Interviewer: What chemical problem does this site on the acyl carrier protein of a Bacteroidales bacterium pose?

Designer: Greasy helical side chains lie beside acidic loop residues, so a binder must cover the first without stranding the second away from water. Every structure and outcome here is a prediction, with no measured affinity behind it.

Interviewer: The target is: MPLELTSQLMNIDDFITRIEEEFDDLTPGTLKPESIFREVFEWNSINALILIAMVKTEYDVAINAEDIASSKTVADIYRIIEERVS

The starting nanobody, numbered sequentially, is: DVQLVESGGGLVQPGGSLRLSCAASGRDFSDIDMGWFRQAPGKAREFVVAIDPDGGAYDAVSLEGRFTISRDNAKNTVYLQINSLRPEDTAVYYCASIQPDDDDDDGDGVLKLYWGQGTLVTVSS

This is the structural model for those sequences.
Amino acid sequence: MPLELTSQLMNIDDFITRIEEEFDDLTPGTLKPESIFREVFEWNSINALILIAMVKTEYDVAINAEDIASSKTVADIYRIIEERVS
Amino acid sequence: DVQLVESGGGLVQPGGSLRLSCAASGRDFSDIDMGWFRQAPGKAREFVVAIDPDGGAYDAVSLEGRFTISRDNAKNTVYLQINSLRPEDTAVYYCASIQPDDDDDDGDGVLKLYWGQGTLVTVSS
């Protein structure tokens, strides 16, 4: 998929791509919207830092550990981001 | 008030080394995760390396172990040692942490992300 200004257009596929780029231990193409987040990779405080930082820098949205804890799938997290984008 | 202040950036030649510092203030960071991120011109900010309270280090695999994080809790400071510098390491380097928000009076651990201002590293001959 050609790289372009995808950070200006919100879609879940771009979100997944950014996650796979930030979490090097994931094989690209393995993460899907319905993926159960904690089953895909080991969830710890460092991975929370990485995810929260990426969301803030890419979307200018604040999410916290409680938002992540209340989410089951990748799509659940994306929906929270989508709701908070101003 | 939590503050993170990075320092140590500058111009270095390819193959050189540089040590960045992140001075933290506003609370004791000895039981807080700390991390380094970077943003190259025209690119998204990306994870470099992090260190947990026990001294466990976590780095991005693509960086081939050239980035080493350490902490000195007596100085409330985190360091980033960058070795074998390459032109593609040119970026603004940011210190970051996640810790409880000052407004959280329940102790439920609502976590907030804090950033420093960044320090510029330029790798050029």
């Amino acid at each position: 998929m050609p790289l372009e200004l995808t950070s200006q257009l919100m879609n879940i596929d771009d979100f997944i791509t950014r996650i796979e780029e930030e979490f090097d231990d994931l094989t690209p193409g393995t993460l899907k919207p319905e993926s159960i987040f904690r089953e895909v990779f080991e969830w710890n405080s460092i991975n929370a830092l990485i995810l929260i930082a990426m969301v803030k820098t890419e979307y200018d949205v604040a999410i916290n550990a409680e938002d992540i804890a209340s989410s089951k799938t990748v799509a659940d997290i994306y929906r929270i981001i989508e709701e908070r984008v101003s | 008030d939590v503050q993170l202040v990075e320092s140590g950036g500058g111009l270095v030649q390819p193959g050189g080394s540089l040590r960045l510092s992140c001075a933290a203030s506003g609370r004791d960071f000895s039981d807080i995760d700390m991390g380094w991120f970077r943003q190259a011109p025209g690119k998204a900010r990306e994870f470099v390396v992090a260190i947990d309270p026990d001294g466990g280090a976590y780095d991005a695999v693509s960086l081939e172990g050239r980035f080493t994080i350490s902490r000195d809790n007596a100085k409330n400071t985190v360091y980033l040692q960058i070795n074998s510098l390459r032109p593609e390491d040119t970026a603004v380097y940011y210190c970051a942490s996640i810790q409880p928000d000052d407004d959280d009076d329940d102790g439920d651990g609502v976590l907030k992300l804090y950033w420093g201002q960044g320090t510029l590293v330029t790798v050029s001959s």

How do they meet?

Designer: In the model, the binder's CDR2 covers target I46, while CDR3 and the framework lie across target L49, I52 and A53. The framework also reaches the target's acidic E22 and D24.

Interviewer: What happens with G35H in CDR1, plus A96H, S97G and D108H in CDR3?

Designer: The variant scores far below the start, with no reliable pose. Binder G35 and S97 only graze target L49. Histidine may not fit where glycine sits, but four substitutions share the blame.

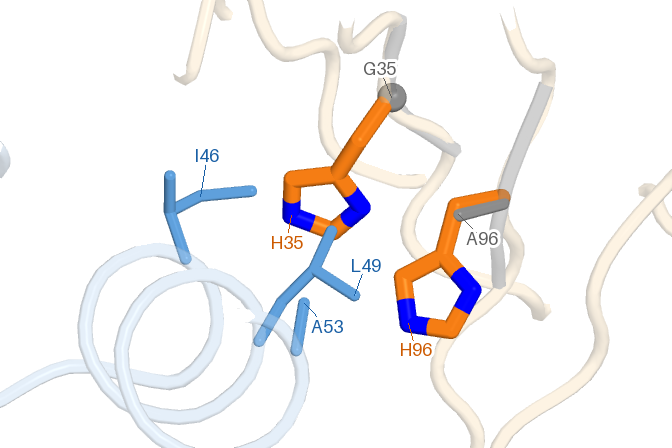
G35H and A96H overlaid on the starting pose near target I46, L49 and A53, with old side chains gray, new ones orange and target residues blue. Only one of the repeated predictions is pictured each time, with dashes for its possible hydrogen bonds; the text follows the consensus of the predictions, so the two can differ.

Interviewer: And P53T with Y58K, both in CDR2?

Designer: They are predicted to stabilize the complex greatly, and the variant becomes the incumbent. Binder Y58 rests on target I46. Lysine keeps that contact, adds target I50, hydrogen-bonds to N47 and forms a salt bridge with D25. Its carbon chain suits the greasy patch and its charged tip the acidic rim. Position 53 makes no lasting contact either way, so lysine is the likelier cause, though it is not tested alone.

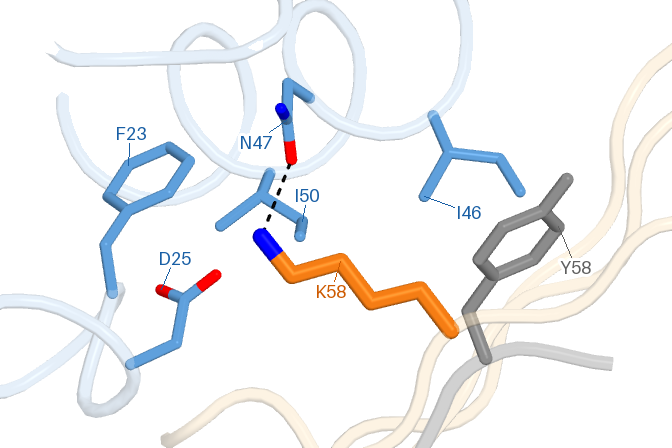
Y58K among target D25, I46, N47 and I50.

Interviewer: What about D104H and G109L in CDR3?

Designer: They are predicted to be harmless, without gain, so the incumbent stays. Binder G109 merely brushes target N64, and neither new side chain finds a steady partner.

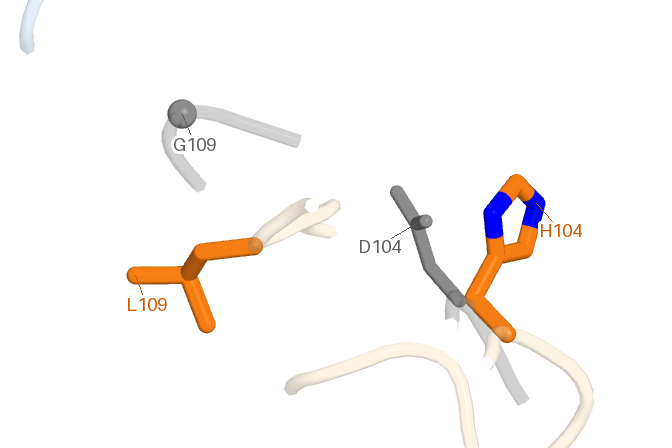
G109L and D104H, with the old binder overlaid on the new pose and no target residue close enough to draw.

Interviewer: Suppose CDR2 takes D52N and K58S, and CDR3 takes S97D and V110T?

Designer: That is expected to hurt badly, and no dependable pose emerges. Serine lacks the reach and charge for lysine's bridge to target D25, while S97D puts an acid near greasy target L49. Either could contribute.

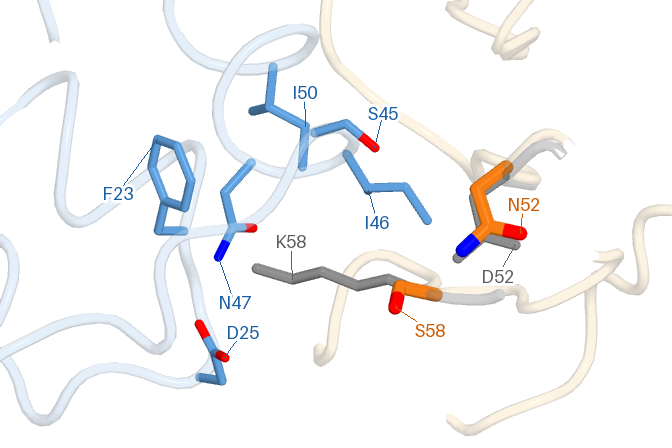
K58S and D52N overlaid on the incumbent's pose near target D25, I46 and N47.

Interviewer: How do G35D in CDR1 and A50R in CDR2 fare?

Designer: Far below the incumbent is where they score, without a credible pose. The small originals sit against target L49 and I46, respectively. Larger, charged replacements probably crowd that surface and are costly to bury.

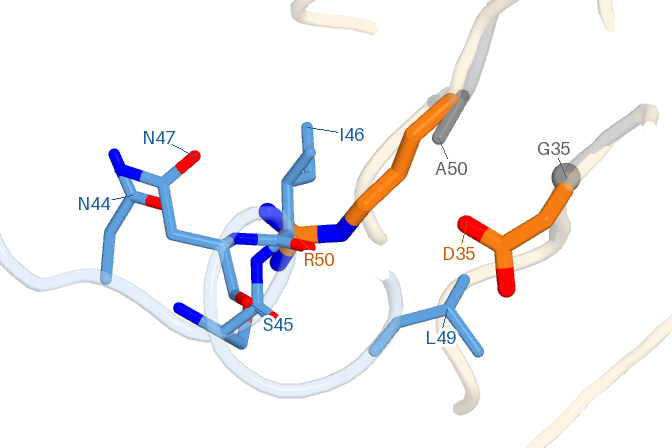
A50R and G35D overlaid on the incumbent's pose near target I46 and L49.

Interviewer: What of M34W, A50F, I98L and G109H, spanning all three CDRs?

Designer: The set is predicted to be very harmful, leaving the pose unresolved. Phenylalanine is greasy but may be too big for alanine's place against target I46. I98L also reshapes a side chain that meets target L49 and I52.

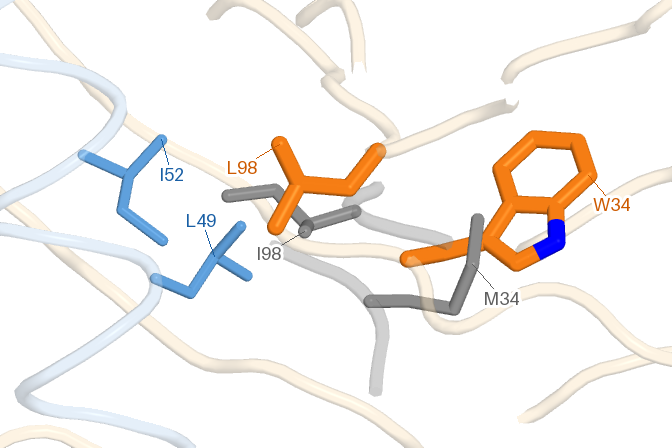
I98L and M34W with target L49 and I52.

Interviewer: And G35H, A50T, I51A and L111Q?

Designer: These are predicted to destabilize the complex severely, with no trustworthy pose. Binder I51 skims target I46, and L111 lies against target N64. Positions 35 and 50 both grow again, which suggests limited room without proving it.

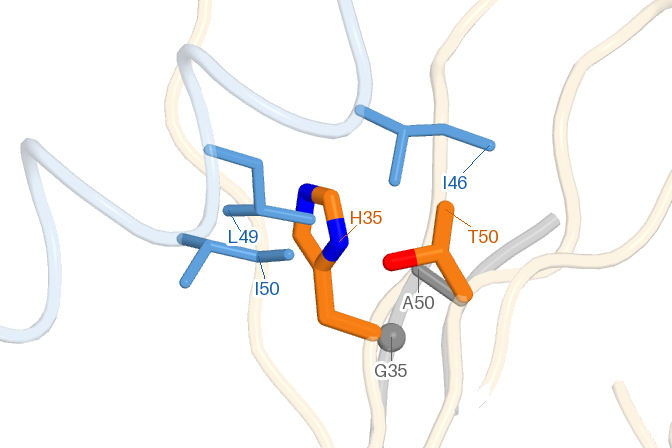
G35H and A50T overlaid on the incumbent's pose near target I46, L49 and I50.

Interviewer: What does A57Y in CDR2 do alongside L113D in CDR3?

Designer: The pair scores far below the incumbent. Binder L113 covers target A53 and K56, whereas aspartate sits by I52 and N64 and hydrogen-bonds to the A65 backbone. The tyrosine finds no steady contact. The binder shifts, losing its salt bridge to target D25 and backbone hydrogen bonds with E22 and D24. One new polar contact seems poor compensation.

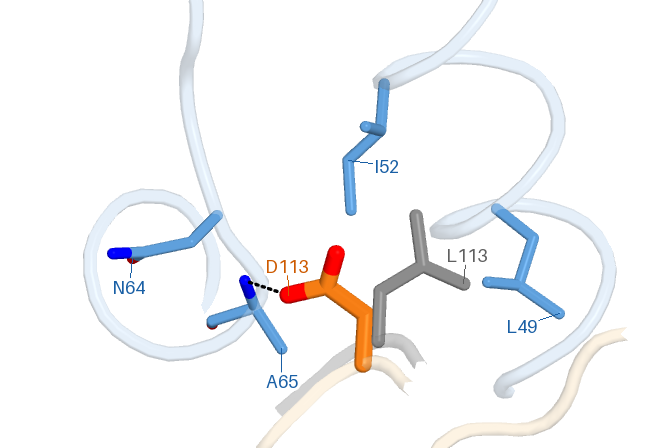
L113D near target I52, N64 and A65, with the old binder overlaid on the new pose.

Interviewer: How about four aromatics, D33Y, K58W, I98W and G109Y?

Designer: They are expected to hurt greatly, and the binder finds no convincing pose. They remove binder K58's charge and replace D33, which hydrogen-bonds to target S45. The added bulk may also obstruct packing around target L49.

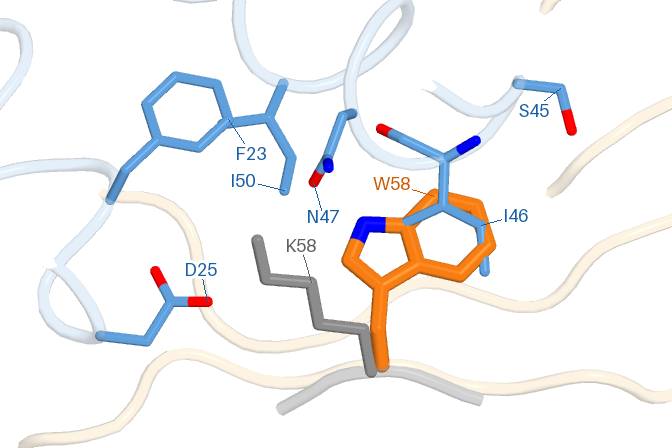
K58W overlaid on the incumbent's pose near target D25, I46 and I50.

Interviewer: What comes of D31E in CDR1 with G56N in CDR2?

Designer: The variant scores level with the incumbent, which stays. Position 31 has no stable partner, and position 56 grazes target I46 before and after. Small packing gains elsewhere make no evident difference.

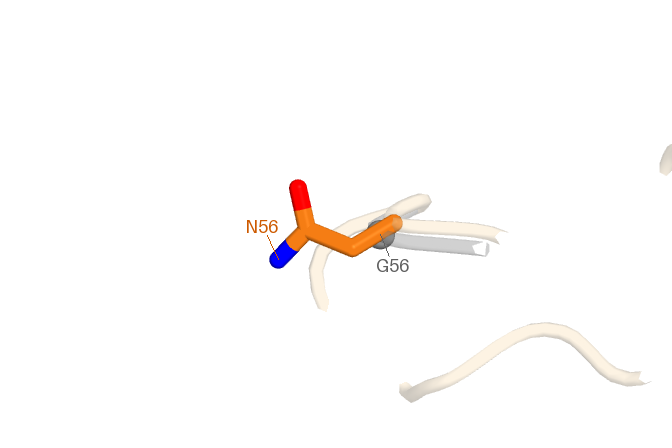
G56N, with no target residue close enough to draw.

Interviewer: And D52L with A57P, both in CDR2?

Designer: Together they are predicted to be strongly harmful, with no reliable pose. Binder D52 lies against target I46, so leucine looks chemically reasonable. Losing a polar group or adding a rigid proline might distort the loop, but the contacts cannot say.

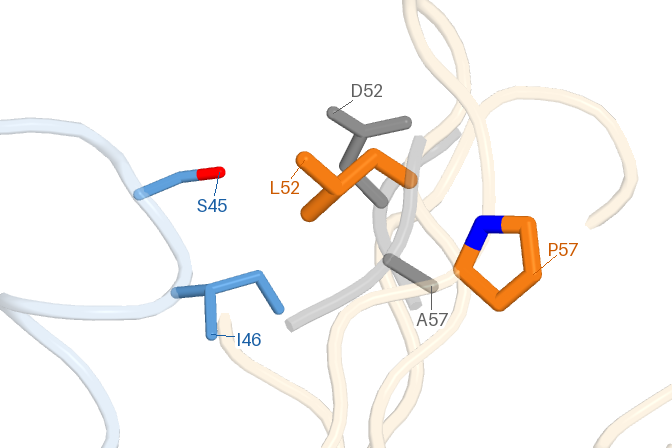
D52L and A57P with target S45 and I46.

Interviewer: What about D33V in CDR1, G56N in CDR2, and D108P and G109L in CDR3?

Designer: This variant scores plainly above the incumbent and replaces it, carrying all four forward. Binder position 33 trades its hydrogen bond to target S45 for packing against S45, I46 and L49, and binder F37 gains contact with L49. A compact, greasy valine plausibly suits that patch better than an acid. G56N and G109L appear in earlier neutral variants, and P108 has no steady contact, so valine is the leading explanation, though not an isolated one.

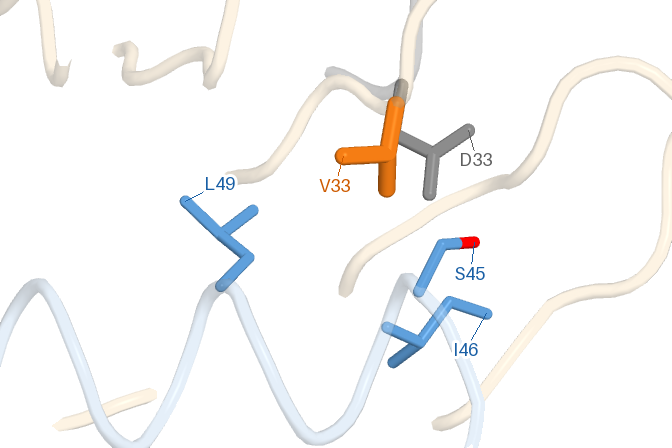
D33V against target S45, I46 and L49.

Interviewer: Do D102L and G107N in CDR3 matter?

Designer: They are predicted to be harmless but no help, and are not kept. Neither original holds the target, and only the asparagine comes to brush target E66.

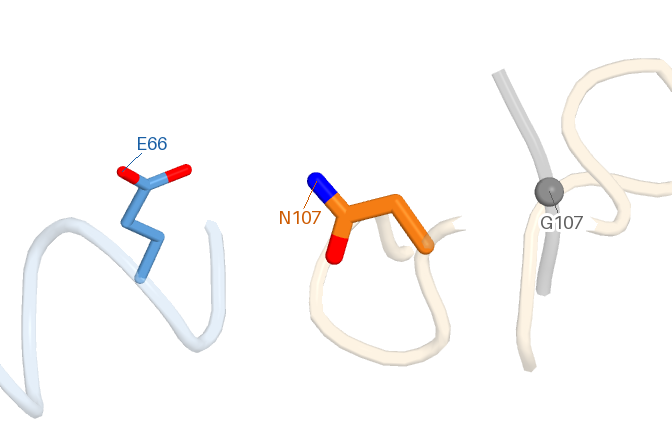
G107N near target E66.

Interviewer: And D52N in CDR2 with L111F in CDR3?

Designer: The pair is expected neither to help nor to hurt, so the incumbent stands. Binder position 52 still meets target I46, and 111 still meets target A65. The charge at 52 therefore looks dispensable, making D52N an unlikely culprit in its earlier combination.

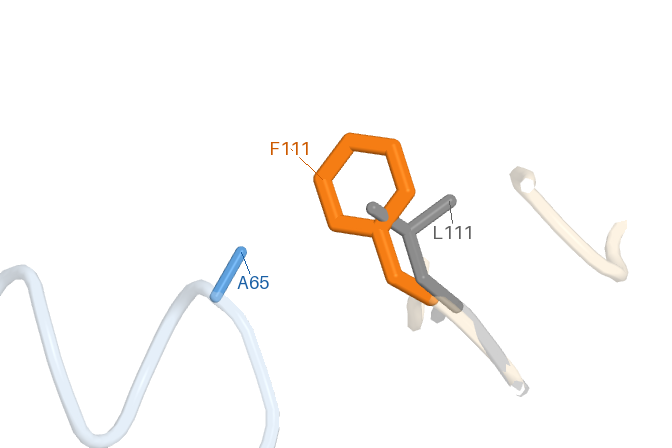
L111F beside target A65.

Interviewer: What happens with M34D, A50F, N56M and S97F?

Designer: A large destabilization is predicted, and no pose is dependable. Binder A50 again grows against target I46, while 34 and 97 change near target L49. Residue 34 usually points into a nanobody's core, so an acid there may also disturb the fold.

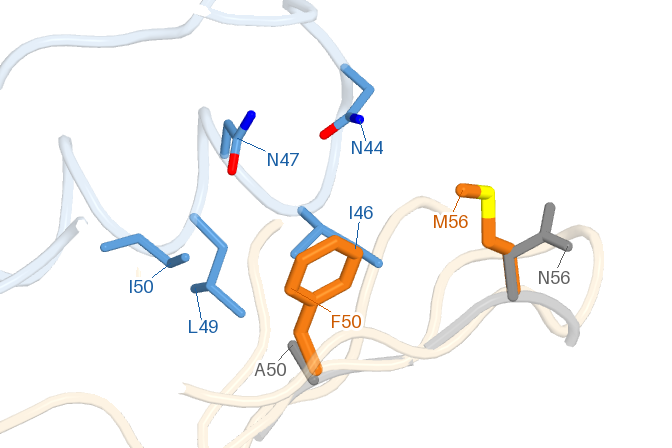
A50F and N56M overlaid on the incumbent's pose near target I46, L49 and I50.

Interviewer: How about N56E and A57P in CDR2, with I98P and L111Y in CDR3?

Designer: They score far below the incumbent, with the pose unresolved. Proline replaces the binder isoleucine that covers target L49, and both prolines restrict the backbone, possibly bending the loops out of position.

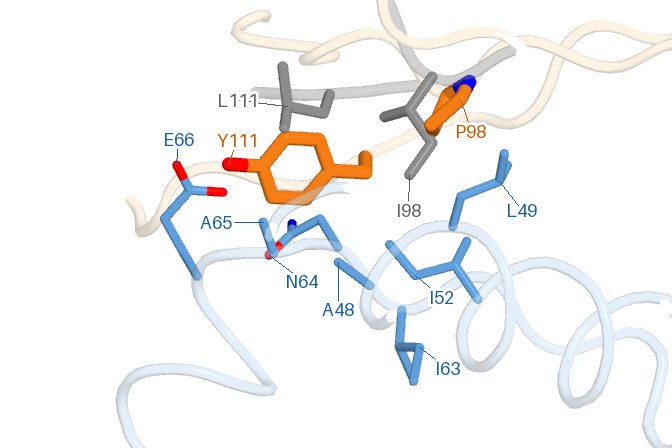
L111Y and I98P overlaid on the incumbent's pose near target L49, I52 and A65.

Interviewer: And M34W, K58F, A96N and L109K?

Designer: They are expected to hurt severely. The binder docks differently, with F58 against target I52, I63 and N64 instead of lysine's partners around D25. That fits lysine helping to set the orientation, although three other substitutions accompany its loss.

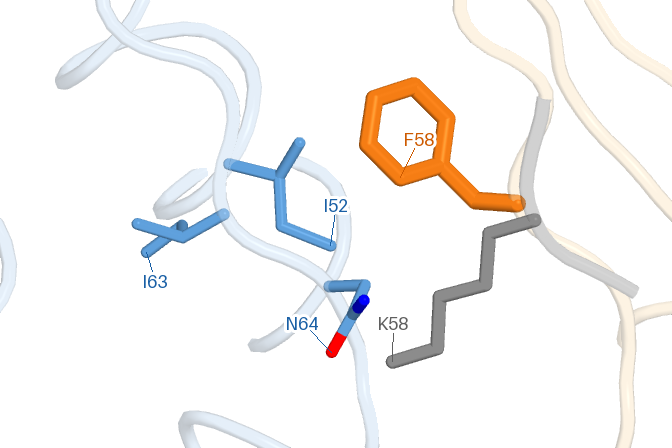
K58F near target I52, I63 and N64, with the old binder overlaid on the new pose.

Interviewer: Which design comes out best overall?

Designer: The one carrying D33V, P53T, G56N, Y58K, D108P and G109L. It scores far above the start, with a confidently predicted interface, and its sequence is: DVQLVESGGGLVQPGGSLRLSCAASGRDFSDIVMGWFRQAPGKAREFVVAIDTDGNAKDAVSLEGRFTISRDNAKNTVYLQINSLRPEDTAVYYCASIQPDDDDDDGPLVLKLYWGQGTLVTVSS

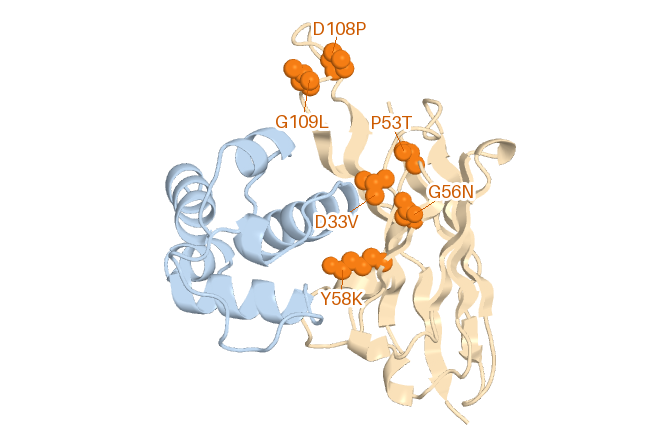
The final complex, with the target pale blue, the binder pale orange and side chains differing from the start as orange spheres.

Interviewer: So what does this target want from a binder?

Designer: The predictions favor compact, greasy cover for target I46 and L49, from binder V33, A50 and I98, with F37, F47, L113 and W115 covering more of the helix. They favor lysine at binder 58, stretching across I46 and I50 to the acidic D25, while binder F47, V61 and S62 make backbone hydrogen bonds with target E22 and D24. The middle of CDR3 tolerates several substitutions.

They disfavor enlarging binder G35 or A50, replacing K58 or I98, putting proline at 57 or putting an acid at 113. Each warning comes from combined substitutions, so it marks a risk for that position without proving the cause.